The starting design was an 88-residue minibinder of three helices, directed against an acyl carrier protein from Pseudomonadota.

Target sequence: MTTTPFFAPDGPSGPLTASLLDLPAALRRMVLVDDILARLADALAADPGDIGADARFTDLGIDSKRALEIKEDLEEALGRPLPATLLFDHPTPDRLAGHILDGLPDRAPASTRPVADAAGDEADDPSAALDAALARYGL

Starting binder sequence: SSEELRKELKSLAKELRKIIEKYKNIKDKELEEFKKAIAEYANKVLNFREKNEGKGEKFLRELLKIAAILHKNLMRKIRRARRKAASQ

The predicted pose of the binder on its target:
């Protein structure tokens, strides 16, 4: 079966697609799950750390209106159309992440906005984060 | 056993710390080596997660988050150095 010529594999993409393709493939799912959890937390006025990657959107209280809003926000961030039933068809953050990754283009898009080199990006210090994680889990 | 799980989680954390320290002052010529090391590390954590059926899941997720932060920070450092070199 041939692919349709109407898809533009080098077409414009959003910043989330560019970010994911920049990562090694092994890290993409976790980063995308975290992005989805942050969107859910904003929608629910909750802490993203309180939402599990296997929690069903309906169990979290995401109604049809919010599900559509999240779908539209993801469309913009990814730069590609998504079905209106997205969160129904893929009802947890982990399943949704898997679906989105399966739809990523095979190569980096031709153009993306550069990541800003803002002061304060050093606030994300991986060594300090590792120390904190070890302490949190008694390791 | 619970003690074995803790030892394995500590080992995964120690490996990540070695990667953090090794590439702290990354140079452009080390970029491909770093990408391979971090991808191999992430795959190791994912395989461990699968084999242990969710035991230690929150900590393993933290390790992957930290690996992604490291990748982001080092890619930014390399891109900044490339832009500076191109402007000279």
């Amino acid at each position: 079966m041939t692919t349709t010529p109407f898809f533009a594999p080098d077409g414009p993409s959003g910043p989330l697609t560019a970010s994911l393709l920049d990562l090694p493939a092994a890290l993409r799912r976790m980063v995308l799950v975290d992005d989805i959890l942050a969107r859910l937390a904003d929608a629910l006025a909750a802490d993203p750390g309180d939402i599990g990657a296997d929690a069903r959107f309906t169990d979290l209280g995401i109604d049809s209106k919010r599900a559509l809003e999240i779908k539209e926000d993801l469309e913009e961030a990814l730069g590609r159309p998504l079905p209106a039933t997205l969160l129904f068809d893929h009802p947890t953050p982990d399943r949704l992440a898997g679906h989105i990754l399966d739809g990523l283009p095979d190569r980096a898009p031709a153009s993306t906005r550069p990541v800003a080199d803002a002061a304060g990006d050093e606030a994300d210090d991986p060594s300090a984060a590792l120390d904190a994680a070890l302490a949190r889990y008694g390791l | 056993s619970s003690e074995e799980l803790r030892k394995e989680l500590k080992s995964l954390a120690k490996e990540l710390r070695k990667i953090i320290e090794k590439y702290k002052n990354i140079k452009d010529k080390e970029l491909e080596e770093f990408k391979k090391a971090i991808a191999e590390y992430a795959n190791k954590v994912l395989n461990f997660r699968e084999k242990n059926e969710g035991k230690g899941e929150k900590f393993l997720r933290e390790l992957l988050k930290i690996a992604a932060i490291l990748h982001k920070n080092l890619m930014r450092k390399i891109r900044r150095a490339r832009r500076k070199a191109a402007s000279q």

All structures and binding effects described here were computed, and experiments might show otherwise.

The binder lay across two parts of the target. Its helix 2 and one side of helix 3 met the stretch from target Asp22 to Asp34, which includes the nonpolar Leu23, Pro24, Leu27 and Met30. Helix 1 and another side of helix 3 met the target's C-terminal helix and tail, from Pro126 to Leu139. Around these surfaces, binder arginines paired with target aspartates. Each mutant was compared with its parent, the best design up to that point.

## Mutant 1: His71Asn

The binder with His71Asn was predicted to bind more strongly than the parent. In helix 3, His71 had rested against target Asp22, Leu23 and Pro24. The smaller asparagine kept the Leu23 contact and formed a hydrogen bond to the backbone of Asp22, while binder Ile38, Lys65 and Ala67 gained contacts with target Pro24, Met30 and Leu27, respectively. A compact amide probably let the helix settle closer to this loop. The mutant became the parent.

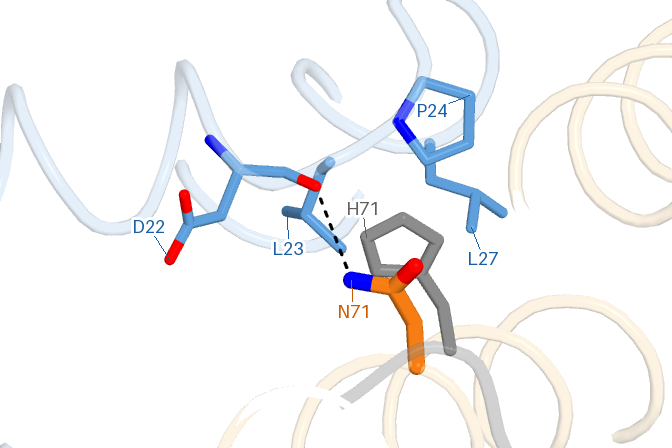
His71Asn beside target Asp22, Leu23, Pro24 and Leu27, with the old side chain gray, the new one orange and target residues blue. These views use one predicted model apiece and draw its polar contacts as dashes; the text goes by what most predictions agree on, which may be fewer bonds.

## Mutant 2: Ala39Gly

Set against the parent, the Ala39Gly variant was indistinguishable in predicted binding. Ala39, in helix 2, had packed against target Pro24, whereas glycine only grazed Pro24 and Ala26. The methyl group apparently contributed little, and the parent was retained.

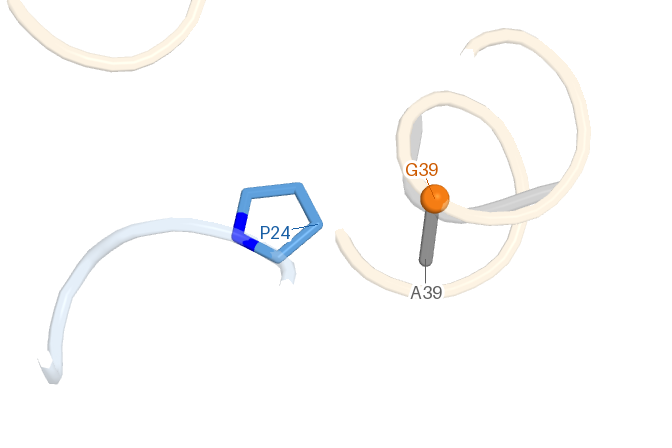
Ala39Gly near target Pro24.

## Mutant 3: Arg61Trp

With Arg61Trp, predicted binding came out about equal to the parent's. Tryptophan replaced a salt bridge from helix 3 to target Asp34 with a hydrogen bond, and lay against target Met30 and Val33. Binder Lys65 took over the salt bridge, which may explain the even exchange. The mutation was not kept.

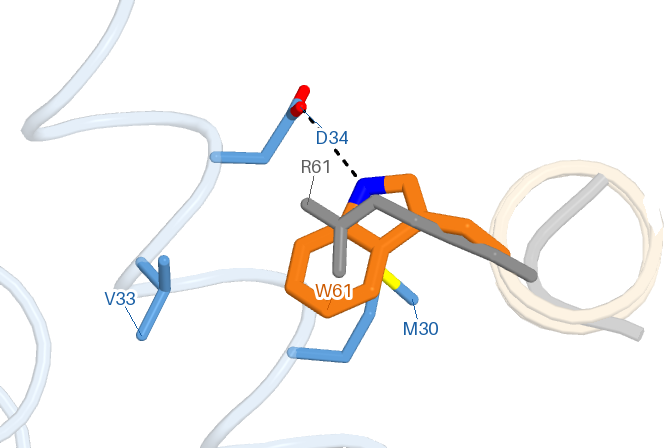
Arg61Trp with target Met30, Val33 and Asp34.

## Mutant 4: Arg61Tyr/Lys65Asn

With Arg61Tyr/Lys65Asn in place, the binder underperformed the parent in the model. Arg61 lost its salt bridge to target Asp34, and position 65 left target Met30. The binder shifted on the target, leaving both new side chains with only glancing contacts. Removing both positive charges near Asp34 may have loosened the register of helix 3, although the two effects could not be separated.

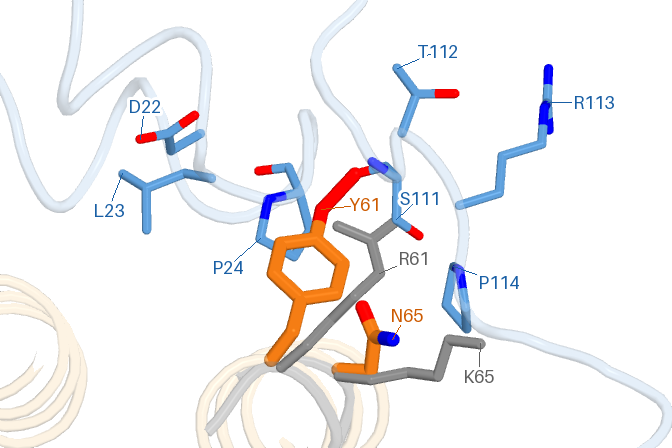
Arg61Tyr/Lys65Asn, with the old binder laid onto the new pose, near target Asp22 to Pro24 and Ser111 to Pro114.

## Mutant 5: Ala39Ile

The Ala39Ile binder was predicted to be much weaker than the parent. Isoleucine still met target Pro24, but binder Ile38 lost that residue and Ala67 lost target Leu27, while new contacts appeared along the target's C-terminal region. Since glycine had been tolerated, the branched side chain probably lacked room and pushed the surfaces apart locally.

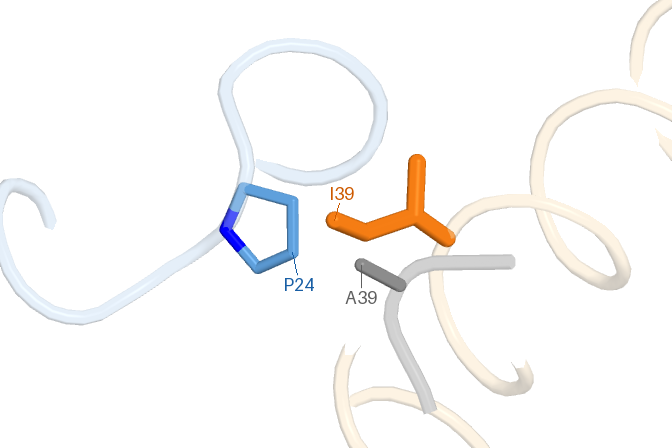
Ala39Ile beside target Pro24.

## Mutant 6: Ile66Thr/Asn73Lys

The Ile66Thr/Asn73Lys variant proved superior to the parent in computed binding. In helix 3, Thr66 kept isoleucine's contacts with target Pro126 and Ala129 but gave up Leu130. Lys73 preserved the hydrogen bond to the backbone of target Asp124, added one to that of Asp121, and packed against Pro126. Binder Arg76 also gained a salt bridge to Asp124. Lysine's reach and charge plausibly suited this acidic loop, but neither mutation was tested alone. Both were carried forward.

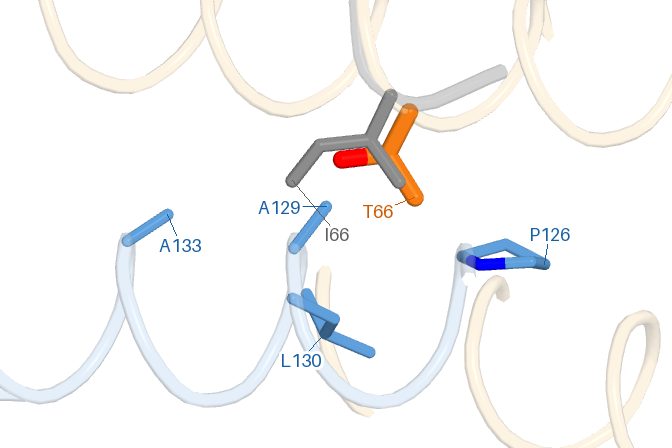
Ile66Thr with target Pro126, Ala129, Leu130 and Ala133.

## Mutant 7: Lys58Gly

With Lys58Gly, modelled binding was about the same as for the parent. Lys58, early in helix 3, had leaned on target Tyr137, which glycine scarcely reached. This peripheral contact seemed dispensable, but its removal brought no gain and was not adopted.

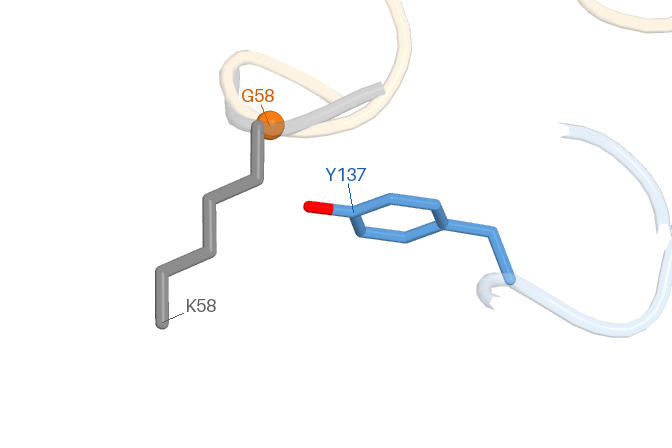
Lys58Gly near target Tyr137.

## Mutant 8: Arg6Ser

Carrying Arg6Ser, the binder matched the parent in predicted binding. Arg6, in helix 1, had hydrogen-bonded to the backbone of target Gly138 and packed against Leu139, whereas serine only brushed Leu139. A bond to an exposed chain end competes with water and may have been worth little. The parent stayed unchanged.

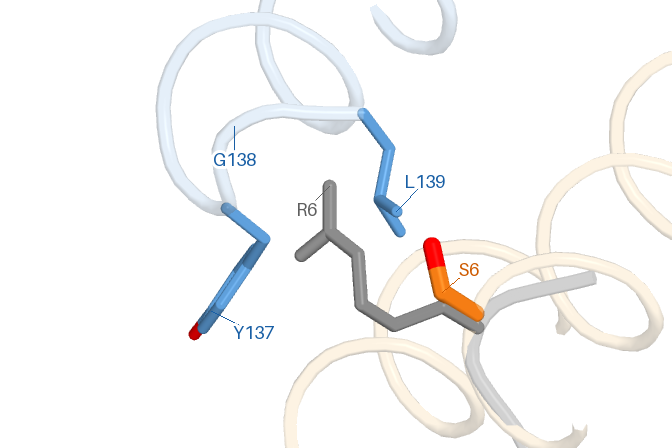
Arg6Ser beside target Tyr137, Gly138 and Leu139.

## Mutant 9: Thr66Trp/Arg79Lys

The binder with Thr66Trp/Arg79Lys was expected to bind more weakly than the parent. Trp66 still contacted target Pro126 and Ala129, and Lys79 preserved the salt bridge to target Asp22. However, binder Ile69 lost target Asp124 and Pro126, and Ala67 lost Leu27. The bulky indole may have lifted helix 3, though a cost from the lysine could not be excluded.

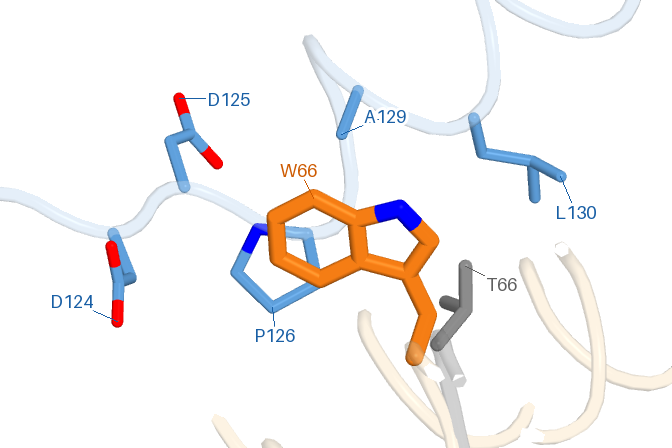
Thr66Trp with target Asp124, Asp125, Pro126, Ala129 and Leu130.

## Mutant 10: Ala39Gln

Compared with the parent, the Ala39Gln variant was inferior in predicted binding. Glutamine kept the contact with target Pro24 and added a hydrogen bond to the backbone of Ala25, yet binder Ala67 again lost target Leu27. The new bond apparently did not repay the extra bulk. Glutamine's flexibility may explain why it cost less than isoleucine.

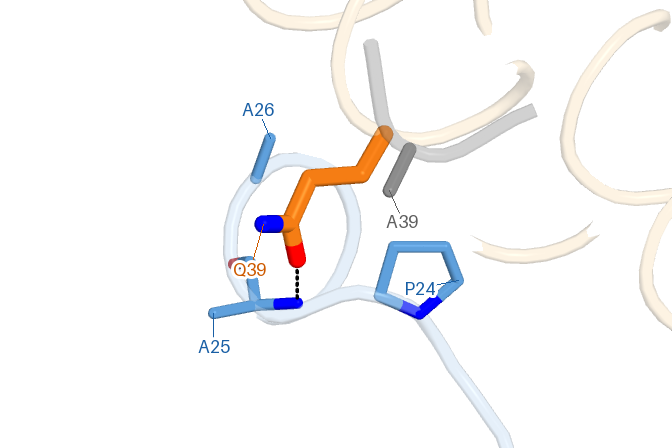
Ala39Gln beside target Pro24, Ala25 and Ala26.

## Mutant 11: Ala13Phe/Phe59Leu

With Ala13Phe/Phe59Leu, computed binding came out weaker than for the parent. In helix 1, Phe13 reached target Leu130, Ala133, Leu134 and Leu139, where alanine had made little contact. In helix 3, Leu59 kept target Tyr137 and Leu139 but gave up Ala133 and Leu134. Binder Leu9 also lost Leu139, and Arg76 lost its bridge to Asp124. The nonpolar patch seemed better served by the original placement of the ring, although either mutation could have been responsible.

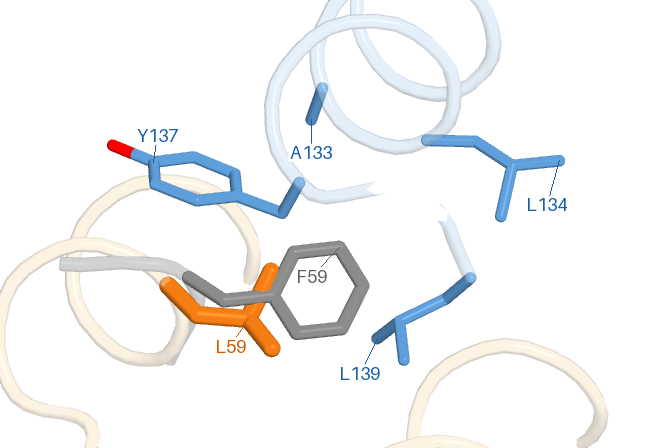
Phe59Leu with target Ala133, Leu134, Tyr137 and Leu139.

## Mutant 12: Ala42Asn

With Ala42Asn in place, the binder fell far below the parent in predicted binding. Asparagine, like alanine, lay against target Leu27 from helix 2, but binder Lys65, Ala67 and Asn71 lost target Met30, Leu27 and Pro24, respectively. A larger, polar group probably fitted this tight, nonpolar site poorly and disturbed helix 3 as well.

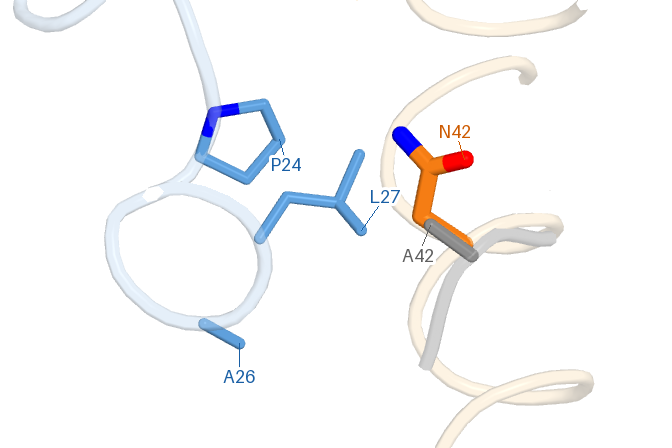
Ala42Asn beside target Pro24, Ala26 and Leu27.

## Mutant 13: Arg17Pro/Ile20His

The Arg17Pro/Ile20His binder was predicted to be far weaker than the parent. Pro17 still touched target Leu130 but could not replace the salt bridge to Asp131, and His20 barely reached target Pro126 and Ser127, where isoleucine had packed. Binder Arg61 and Lys73 also lost their bonds to target Asp34 and Asp124. Proline lacks the amide hydrogen that a helix needs, so distortion of helix 1 may have compounded the losses from the pair.

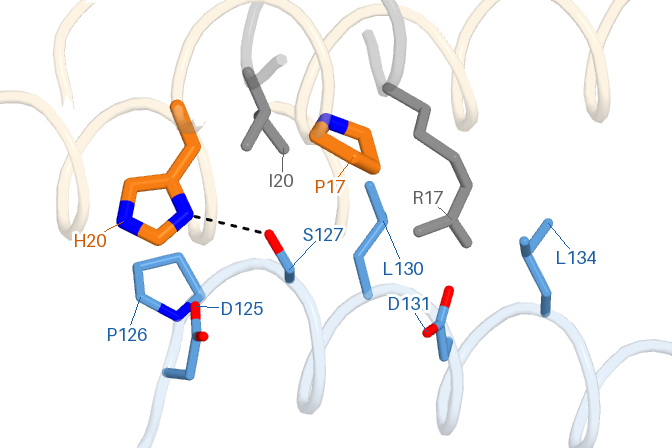
Arg17Pro/Ile20His with target Asp125, Pro126, Ser127, Leu130, Asp131 and Leu134.

## Mutant 14: Glu62Lys/Leu64Ile

The Glu62Lys/Leu64Ile variant was judged inferior to the parent in modelled binding. Glu62, in helix 3, had formed a salt bridge with target Arg136, whereas lysine placed a like charge beside it. Ile64 retained leucine's contacts with target Leu27 and Met30, although neighboring packing rearranged. Repulsion was the simpler explanation, but the two changes were not tested separately.

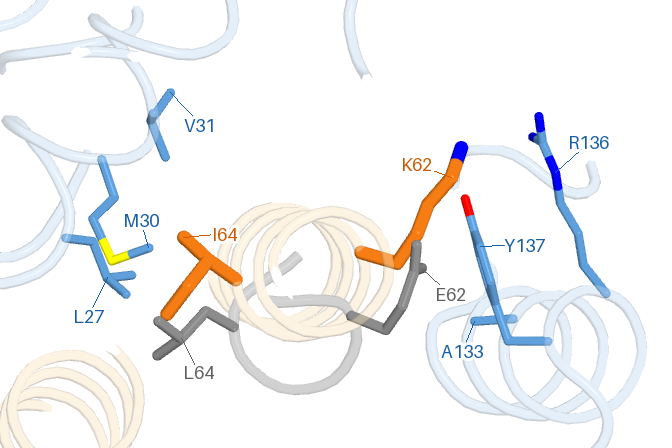
Glu62Lys/Leu64Ile with target Leu27, Met30, Val31, Ala133, Arg136 and Tyr137.

## Mutant 15: Lys65Ile

With Lys65Ile, predicted binding came out much weaker than for the parent. Isoleucine kept lysine's contact with target Met30 and also pressed against Asp34, while binder Asn71 lost target Pro24. Lysine offers both a hydrocarbon stem for the methionine and a positive charge near the aspartate. Putting a purely nonpolar group against that carboxylate was probably costly.

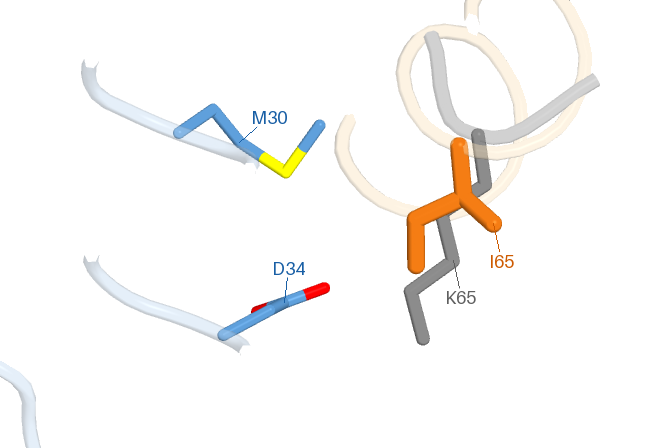
Lys65Ile beside target Met30 and Asp34.

## Mutant 16: Arg79Thr

Bearing Arg79Thr, the binder underperformed the parent in the prediction. Arg79, late in helix 3, had formed a salt bridge with target Asp22. The short, neutral threonine made no lasting target contact, suggesting that this ion pair mattered.

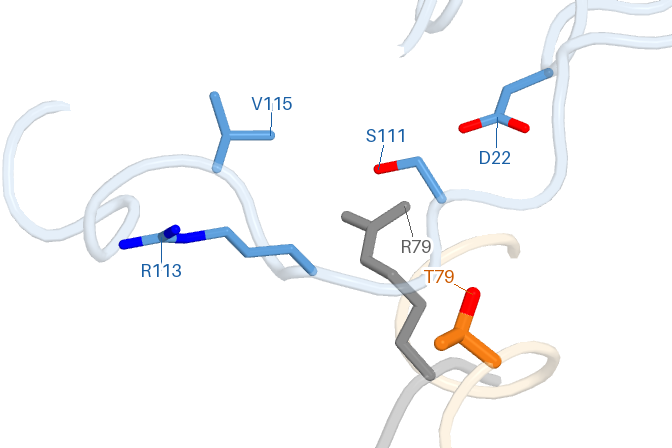
Arg79Thr near target Asp22, Ser111, Arg113 and Val115.

## Mutant 17: Arg79Ile

The binder with Arg79Ile was computed to bind much more weakly than the parent. Isoleucine likewise lost target Asp22 and found no stable partner. In addition, binder Asn71 and Lys73 lost their hydrogen bonds to the target backbone, and Arg76 lost its bridge to target Asp124. This wider disruption may explain why isoleucine cost more than threonine.

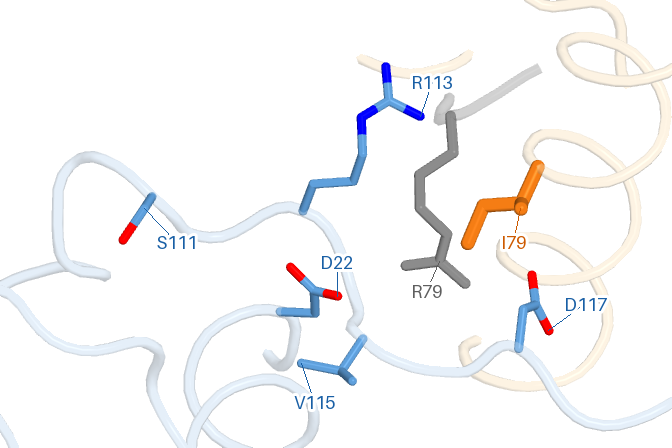
Arg79Ile near target Asp22, Ser111, Arg113, Val115 and Asp117.

## Mutant 18: Ala68Val

Set against the parent, the Ala68Val variant was superior in predicted binding. Ala68, midway along helix 3, had barely reached target Leu23, Leu27 and Val31, and valine packed against all three. Its extra methyl groups apparently filled a nonpolar hollow, outweighing the lost contact between binder Asn71 and target Pro24. This mutant became the parent.

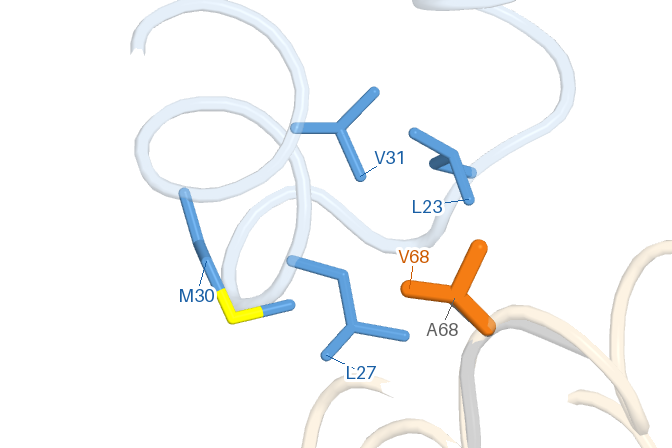
Ala68Val with target Leu23, Leu27, Met30 and Val31.

## Mutant 19: Met75Leu

With Met75Leu, modelled binding came out about equal to the parent's. Both side chains rested against target Asp22 from helix 3. Binder Ile38 replaced Ala39 against target Pro24, and Ala67 lost Leu27, with no evident net effect. The mutation was not kept.

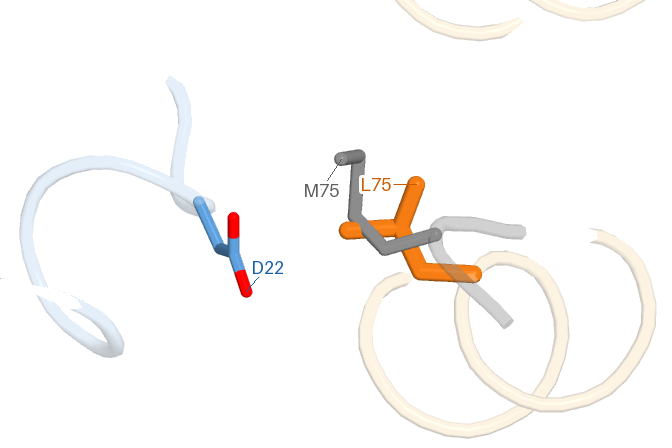
Met75Leu beside target Asp22.

## The final design and the target's preferences

The best design overall carried Ile66Thr/Ala68Val/His71Asn/Asn73Lys, all in helix 3. It was predicted to bind far better than the starting design, and its interface was modelled with confidence.

Final binder sequence: SSEELRKELKSLAKELRKIIEKYKNIKDKELEEFKKAIAEYANKVLNFREKNEGKGEKFLRELLKTAVILNKKLMRKIRRARRKAASQ

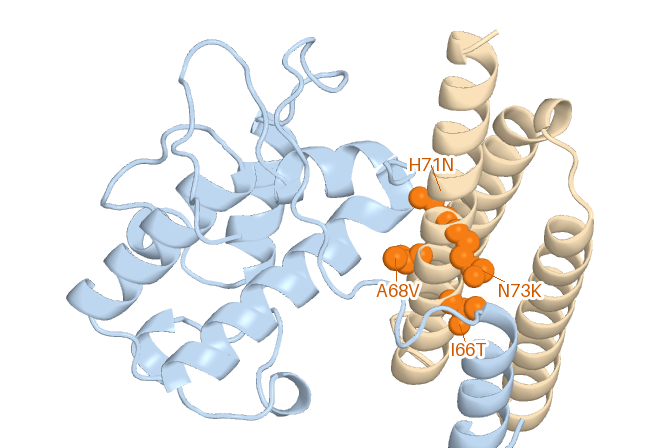
The final complex, with the target pale blue, the binder pale orange and the side chains that differ from the start as orange spheres.

The predictions favored close nonpolar packing around target Leu23, Leu27, Met30 and Val31, with side chains sized to the space: valine at binder position 68, alanine at 42, and alanine or glycine at 39. On the target's C-terminal helix, they favored keeping binder Phe59 and Ile20 and using threonine at 66, although these preferences came from paired mutations.

Around that core, the predictions favored a compact hydrogen-bonding residue at binder position 71 for the backbone of target Asp22, and long, positive side chains at 79 for Asp22 and at 65 near Asp34. Paired mutations also supported Lys73 by target Asp124, Arg17 by Asp131 and Glu62 near Arg136. Binder positions 6, 58, 61 and 75 each tolerated a substitution. The changes to avoid were added bulk at 39, a larger polar group at 42 and loss of charge at 65 or 79, and probably also tryptophan at 66, proline within helix 1 and a positive charge facing target Arg136.